# Shaping a nanobody against yeast RAM2

Our target is RAM2 from Saccharomyces cerevisiae, the alpha subunit shared by protein farnesyltransferase and geranylgeranyltransferase type 1. The site is a mostly helical surface, where acidic and basic side chains surround a hydrophobic patch.

Here is the target: MEEYDYSDVKPLPIETDLQDELCRIMYTEDYKRLMGLARALISLNELSPRALQLTAEIIDVAPAFYTIWNYRFNIVRHMMSESEDTVLYLNKELDWLDEVTLNNPKNYQIWSYRQSLLKLHPSPSFKRELPILKLMIDDDSKNYHVWSYRKWCCLFFSDFQHELAYASDLIETDIYNNSAWTHRMFYWVNAKDVISKVELADELQFIMDKIQLVPQNISPWTYLRGFQELFHDRLQWDSKVVDFATTFIGDVLSLPIGSPEDLPEIESSYALEFLAYHWGADPCTRDNAVKAYSLLAIKYDPIRKNLWHHKINNLN

And here is our starting nanobody: QVQLVESGGGMVQPGGSLRLSCAASGFIFSIYAMSWVRRAPGKGPEWVSTISGSGGSTSYADSVKGRFTISRDNAKNTLYLQMNSLKPEDTALYYCARDLTTYYDSSGSEYDYWGQGTQVTVSS

Modelled complex:
């Protein structure tokens, strides 16, 4: 850790109202000194090695402070322009940022700063990003900021080569991981201009296989509905998916709607919801949709009964 | 700063053994695959062995399979190469390299940092 001399710098104090003065009593003298130095160096527009180190120290104790991230970026942009090896300079900054990321896994400003560094980088590499992305997803497979950054990388590099396999591996590890299912859809929407009929058929089979393993998993049912909505004109799946979904509800639609205790258990309430949605789109099958929503309201998903009644009202 | 410092090289007779070490600093060692690469006199670089960040996956060049063992200690940020049954053709400068090859990309190695190398000489 480098030690710098700031004896020529007069720290600038915080100006706050009376409410904030009570909060200031909780700050350490070291924190007040760091922030005072930062305000002074920002006002001087000093873009120096000591200023860079100061921003690192402040980020360590106050990583959400947007102004310091912006100041650090200005310092890095200036110093890299004077560097003999710009690629090495920015790669060192990315390595530093990996350490900050490990210590601050939920800080979204880190990922915004990382995007800015890649846009500045003369030779950015998606491969270089993958180790930190894997670490952060392995730690929290539902971290929205990390997934958003990975999607941004795919678009920035125009590189989707590994994303279908990656989503598949995560689904194999945890079939309930909705972030992995969402990323799989991101792939199909963005990676290709043209998707073949073979690819679409293989994808339907993948979805049905995963539903068969765990029929009461909402993620693949939601994914199936979204996939049909996006690619409906190119799919001839209607009878196949209806027949498939029906296998998870038994004969419940042939029974009178009575009290909940007279109705049988079913393998998937999400299958019933999917069928209701499908049948509601066609006037010829609307009565089946009304019955399916009624069964959801009465027994199979009564927590959301107001939603199902709303759906029924919109059909009539 | 990223640093990779190799050690443990030396002169040994054919059939002998050496253990190379590589001390890593300045990065999160455990998330990167690491490789050993060697350069014999008058030849270009030759890949020797790779180990995944966790240490759970290893691979070896055919010329060293069964004789060399790559390992790592993520607590000590150290990569190792145990070299047994050494042959004169193993004589080379051995480098430790940070390997960007991902789990899904085996088509080619990309090394972004290298050590200075440690000399291994096998002669009678």
């Amino acid at each position: 850790m480098e030690e710098y001399d700031y004896s020529d710098v007069k720290p600038l104090p915080i100006e706050t109202d009376l409410q904030d003065e009570l909060c200031r009593i909780m700050y350490t003298e070291d924190y007040k000194r760091l922030m005072g130095l930062a305000r002074a160096l920002i006002s001087l527009n000093e873009l120096s090695p000591r200023a860079l180190q100061l921003t690192a120290e402040i980020i360590d104790v106050a990583p959400a402070f947007y102004t310091i991230w912006n100041y650090r970026f200005n310092i890095v942009r200036h110093m890299m322009s004077e560097s003999e090896d710009t690629v090495l300079y920015l790669n060192k900054e990315l390595d530093w940022l990996d350490e900050v990321t490990l210590n601050n896994p939920k800080n979204y400003q880190i990922w915004s700063y990382r995007q800015s560094l890649l846009k500045l980088h003369p030779s950015p590499s998606f491969k270089r990003e993958l180790p930190i992305l894997k670490l952060m997803i392995d730690d929290d497979s539902k971290n929205y900021h990390v997934w958003s950054y990975r999607k941004w990388c795919c678009l920035f590099f125009s590189d989707f080569q590994h994303e279908l396999a990656y989503a598949s591996d995560l689904i194999e590890t945890d079939i309930y991981n909705n972030s992995a299912w969402t990323h799989r859809m991101f792939y199909w929407v963005n990676a290709k201009d043209v998707i073949s009929k073979v690819e679409l058929a293989d994808e339907l089979q993948f979805i049905m296989d995963k539903i068969q393993l765990v029929p009461q998993n909402i993620s693949p049912w939601t994914y199936l509905r979204g996939f049909q909505e996006l690619f409906h004109d190119r799919l001839q799946w209607d009878s196949k998916v209806v027949d498939f979904a029906t296998t998870f509800i038994g004969d419940v639609l042939s029974l009178p709607i009575g009290s909940p205790e007279d109705l049988p258990e079913i393998e998937s309430s999400y299958a019933l919801e999917f069928l209701a949605y499908h049948w509601g789109a066609d006037p010829c099958t609307r009565d089946n949709a009304v019955k399916a929503y009624s069964l959801l309201a009465i027994k199979y998903d009564p927590i959301r009964k107001n939603l199902w009644h709303h759906k029924i009202n919109n059909l009539n | 700063q990223v640093q990779l410092v190799e050690s443990g090289g030396g002169m040994v007779q054919p059939g002998g053994s050496l253990r190379l070490s590589c001390a890593a600093s300045g990065f999160i060692f455990s998330i990167y695959a690491m490789s050993w690469v060697r350069r014999a006199p008058g030849k270009g670089p030759e890949w020797v062995s790779t180990i995944s960040g966790s240490g759970g996956s290893t691979s070896y060049a055919d010329s060293v399979k069964g004789r060399f063992t790559i390992s790592r200690d993520n607590a000590k940020n150290t990569l190792y190469l145990q070299m047994n049954s050494l042959k004169p053709e193993d004589t080379a400068l051995y480098y430790c390299a940070r390997d960007l090859t991902t789990y899904y990309d085996s088509s080619g190695s990309e090394y972004d940092y290298w050590g200075q190398g440690t000399q291994v000489t096998v002669s009678s």

We number each chain sequentially, without an antibody scheme. In the binder's CDR1, I28 lies against target D98, E99 and L102, while I31 covers target P131, I132 and L135. In CDR3, R98, D105 and D112 form salt bridges with target D95, K127 and R128, respectively.

Every structure and outcome here comes from a prediction model, and nothing is measured in a lab.

## 1. T101E+Y111F

Our first mutant, T101E+Y111F in CDR3, is less likely to bind, by the model. Neither original residue holds a steady contact, and the mutant cannot be placed reliably, so contacts do not explain the drop. We keep the starting design.

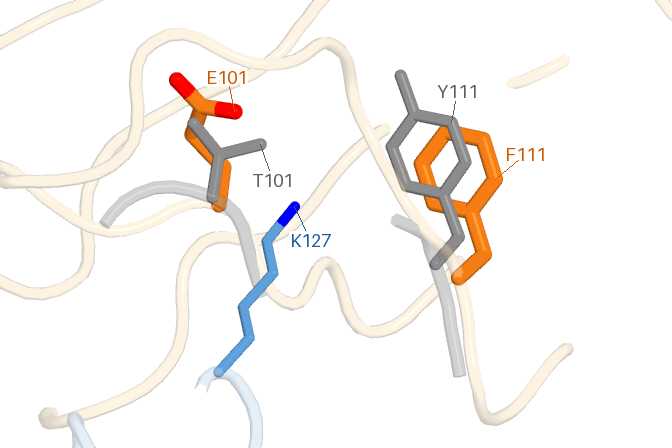
T101E+Y111F near target K127, with old side chains gray, new ones orange and the target blue. Each close-up shows one of several predicted models, with close polar atoms joined by dashes; some don't hold up in repeat predictions, and the text doesn't count them.

## 2. I28F+Y111F

With I28F+Y111F, the model finds binding far less likely. Binder I28 fits against target D98, E99 and L102, but the mutant has no dependable pose. Perhaps a rigid ring is too bulky there, though we cannot separate the two substitutions.

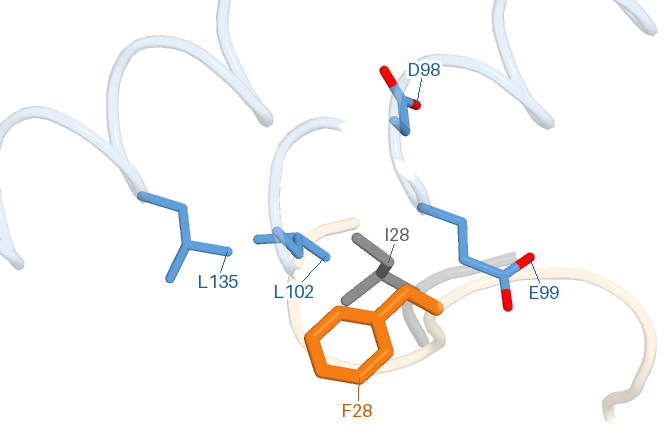
I28F beside target D98, E99, L102 and L135.

## 3. F27H+L100Y

Next comes F27H+L100Y, in CDR1 and CDR3, which is about as likely to bind, by the model. Binder F27 only grazes target E99, whereas H27 makes a backbone hydrogen bond to it. Binder Y100 keeps leucine's contact with target R128 and adds K127.

Elsewhere, the binder loses its hydrogen bond to target D169 and its salt bridge to K127. Gains and losses may cancel, and the start remains the running best.

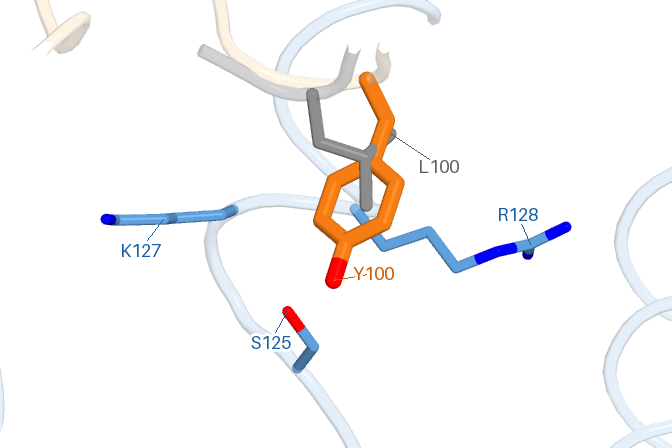
L100Y with target S125, K127 and R128.

## 4. D99A+Y111F

D99A+Y111F, both in CDR3, is slightly more likely to bind, by the model. Neither position touches the target steadily, before or after, yet the pose shifts. Binder I31 gains target D98 and L102, and binder L100 reaches K127, while binder Y32 loses its hydrogen bond and R98 its salt bridge.

Removing a charge and a hydroxyl may alter how the loop sits. We carry both substitutions forward.

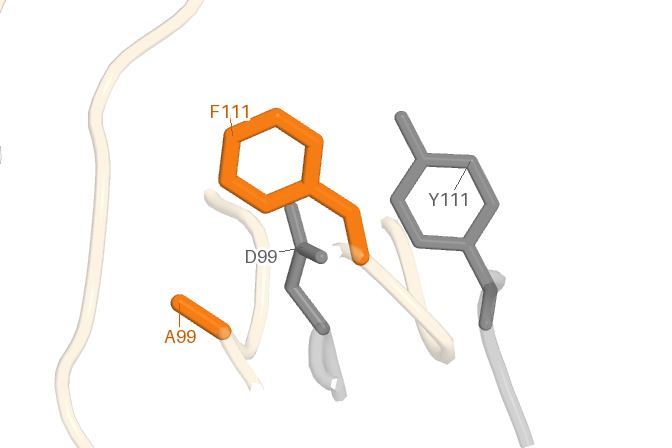
D99A+Y111F, with no target residue near enough to draw.

## 5. T102Q

T102Q in CDR3 leaves the modelled likelihood of binding essentially unchanged. The threonine just brushes target K134, and the longer glutamine brushes D169 too. Binder Y103 gains a hydrogen bond to target D169, apparently to little benefit, so we keep T102.

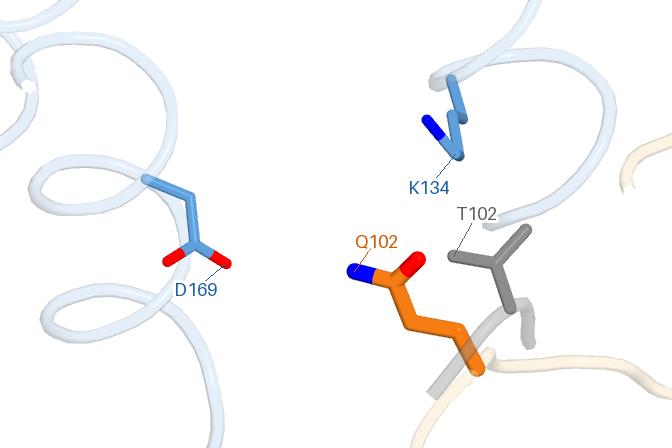
T102Q near target K134 and D169.

## 6. G53R+A99D

Now take G53R+A99D, which the model rates less likely to bind than the running best. It puts a long, positive side chain in CDR2 and returns an acid to CDR3. Neither replaced residue has a lasting target contact, and the new pose is uncertain, so the cause stays open.

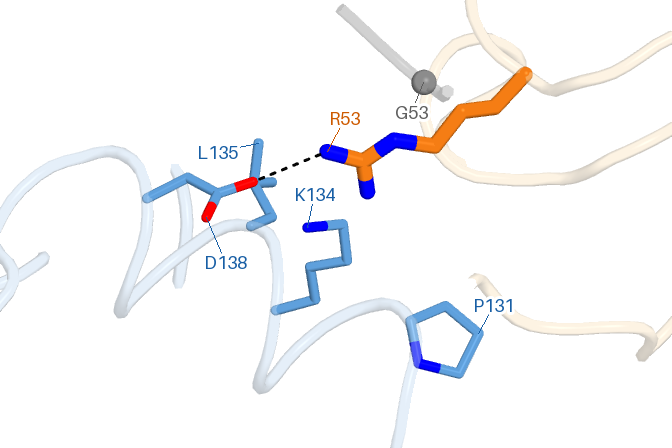
G53R with target P131, K134, L135 and D138.

## 7. G53F+A99D

G53F+A99D is also less likely to bind, by the model, and again we have no trustworthy pose to read. Both this mutant and the previous one lose a flexible glycine and restore binder D99. Either change could be the cost, and we keep neither.

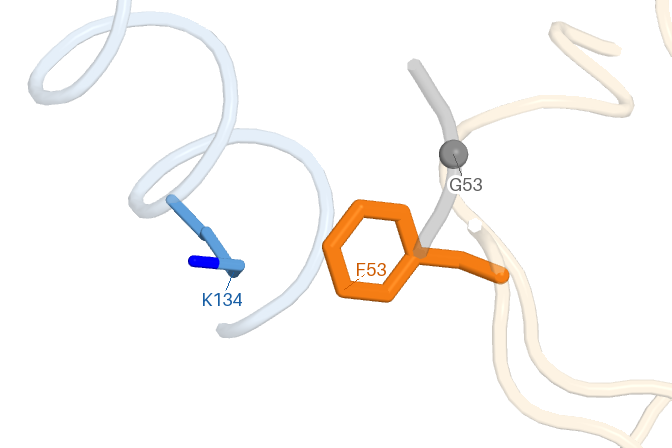
G53F near target K134.

## 8. I28L+Y103P

I28L+Y103P, in CDR1 and CDR3, is far more likely to bind, by the model. Binder L28 touches target D98, E99 and L102, just as isoleucine does. Binder Y103 packs against and hydrogen-bonds to target H162, and proline gives that up.

The pose shifts, though. Binder F27 now rests on target D95, binder Y32 regains its hydrogen bond to D98, and binder R98 recovers its salt bridge to D95. Meanwhile, binder I31 leaves target D98 and L102, and binder S109 loses a hydrogen bond to K127.

Proline may stiffen the loop, or leucine's different branching may seat CDR1 better. We cannot tell which, and both enter the running best.

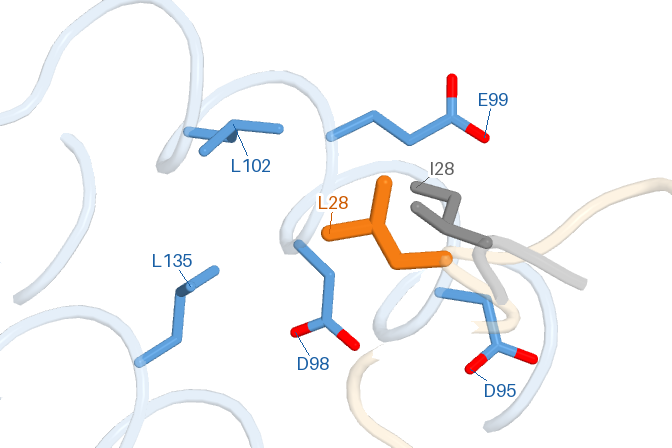
I28L among target D95, D98, E99, L102 and L135.

## 9. L28I+A99D+P103L

For L28I+A99D+P103L, predicted binding is far less likely. Binder position 28 keeps the same partners, and positions 99 and 103 still have no steady ones. Elsewhere, binder F27 leaves target D95 and binder T102 leaves K127 and H162, although binder D105 gains a salt bridge to K127. This suggests an indirect effect through loop shape, which we cannot pin on one substitution.

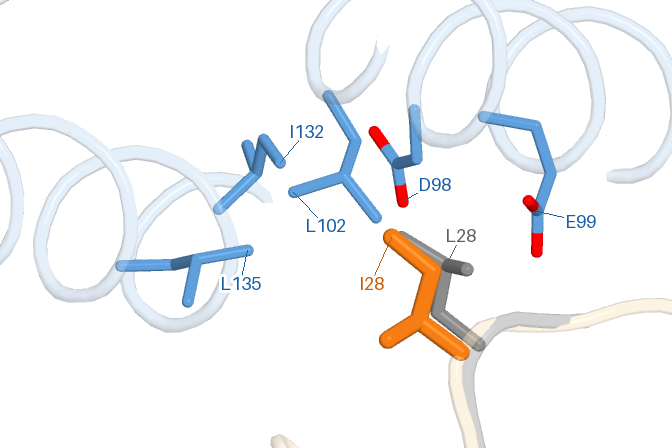
L28I beside target D98, E99, L102, I132 and L135.

## 10. F27S

F27S, alone in CDR1, makes the nanobody less likely to bind, by the model. Serine trades the ring's packing on target D95 for a hydrogen bond to E99. Polar contacts appear elsewhere, but binder L28 loses target L102 and binder I31 loses I132. The ring may help hold CDR1 against the hydrophobic patch, and F27 stays.

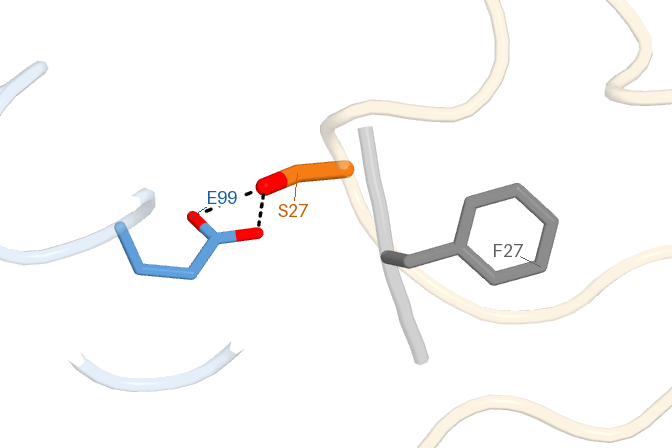
F27S near target E99, with the old binder laid onto the new pose.

## 11. Y32W

Y32W, also in CDR1, makes binding more likely, by the model. Tyrosine hydrogen-bonds to target D98 and lies against P131. Tryptophan gives up that bond but spans both P131 and R128.

Its broader ring plausibly covers the proline and the arginine's long side chain well enough to outweigh the loss. This substitution stands alone, so it earns the credit and joins the running best.

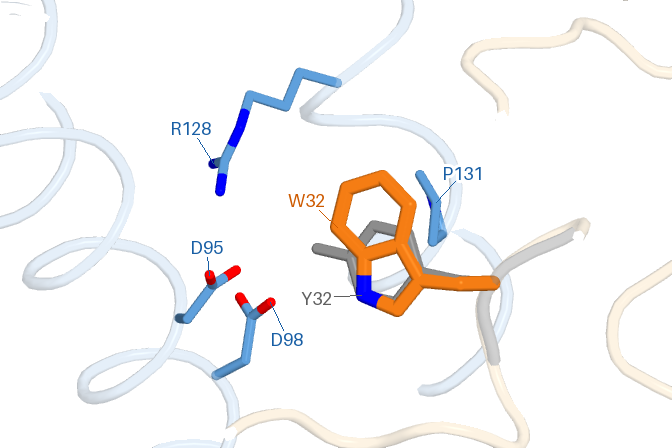
Y32W with target D95, D98, R128 and P131.

## 12. W32Y+A99D+P103Y

W32Y+A99D+P103Y restores three starting residues, and the model finds it far less likely to bind. Binder Y32 recovers the hydrogen bond to target D98 but loses R128, while binder D99 and Y103 make no stable contact. Packing also disappears between binder T102 and target H162, and between binder Y113 and target D95.

Losing tryptophan probably explains part of this, and the CDR3 substitutions may add to it.

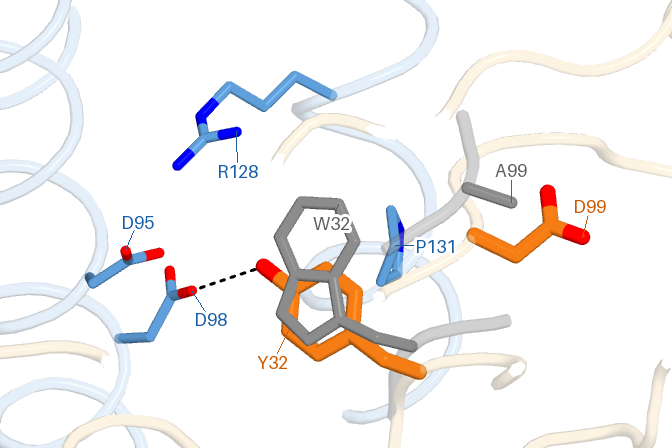
W32Y+A99D near target D95, D98, R128 and P131.

## 13. W32Y+R98Y

By the model, W32Y+R98Y is far less likely to bind than the running best. It replaces both the tryptophan lying on target R128 and P131 and the CDR3 arginine paired with target D95.

Binder R98 does sit near the like charge of target R128, but any relief from removing it seems insufficient. Without a reliable pose, that remains an inference.

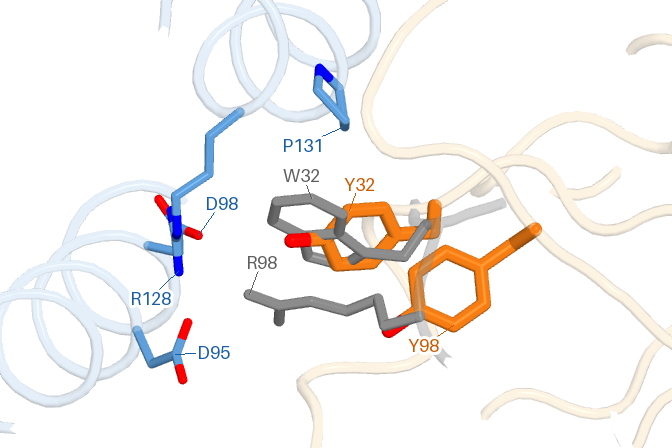
W32Y+R98Y beside target D95, D98, R128 and P131.

## 14. W32F+L100Y

W32F+L100Y comes out far less likely to bind in the model. It shrinks the ring over target R128 and P131 and enlarges the side chain against K127 and R128, and no credible pose results. L100Y appears in the neutral third mutant, which casts suspicion on W32F, but the background there is different. The running best stands.

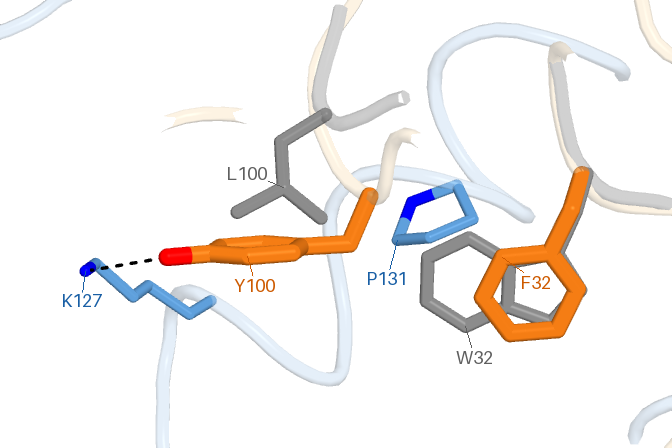
W32F+L100Y near target K127 and P131, with the old binder laid onto the new pose.

## What this target wants

Our overall best is I28L+Y32W+D99A+Y103P+Y111F. It has a confidently predicted interface and is far more likely to bind than the start, by the model.

Here is its sequence: QVQLVESGGGMVQPGGSLRLSCAASGFLFSIWAMSWVRRAPGKGPEWVSTISGSGGSTSYADSVKGRFTISRDNAKNTLYLQMNSLKPEDTALYYCARALTTPYDSSGSEFDYWGQGTQVTVSS

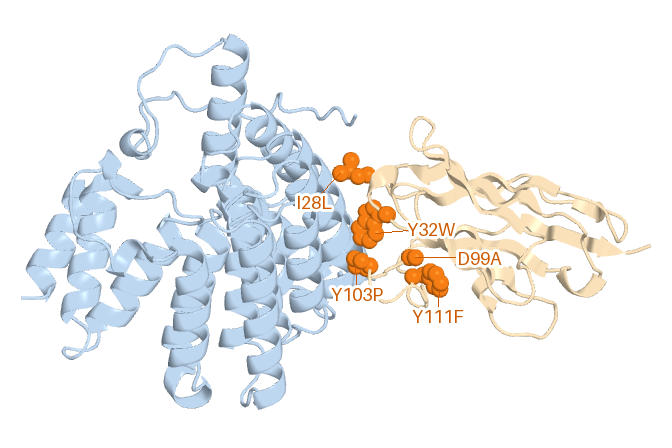
The final complex, with the target pale blue, the binder pale orange and the side chains changed from the start as orange spheres.

In the binder's CDR1, the predictions favor hydrophobic and aromatic packing: F27 on target D95, L28 against target D98, E99 and L102, and I31 on target P131, I132 and L135. The clearest single preference is tryptophan at binder position 32, across target R128 and P131.

In CDR3, the favored design matches charges, with R98, E110 and D112 facing target D95, K127 and R128, respectively. Binder L100 and T102 pack around target K127, while binder Y104 and Y113 combine ring packing with hydrogen bonds to target D169 and D95. Several of these positions are never varied, so their support is structural only. The predictions also favor binder A99, P103 and F111, which make no steady contact and are tested only in combinations.

They disfavor serine at binder position 27, along with combinations that put phenylalanine at 28, shrink W32, enlarge G53, replace R98 or P103, or restore D99. On this surface, they give us no reason to trade good packing for an extra hydrogen bond.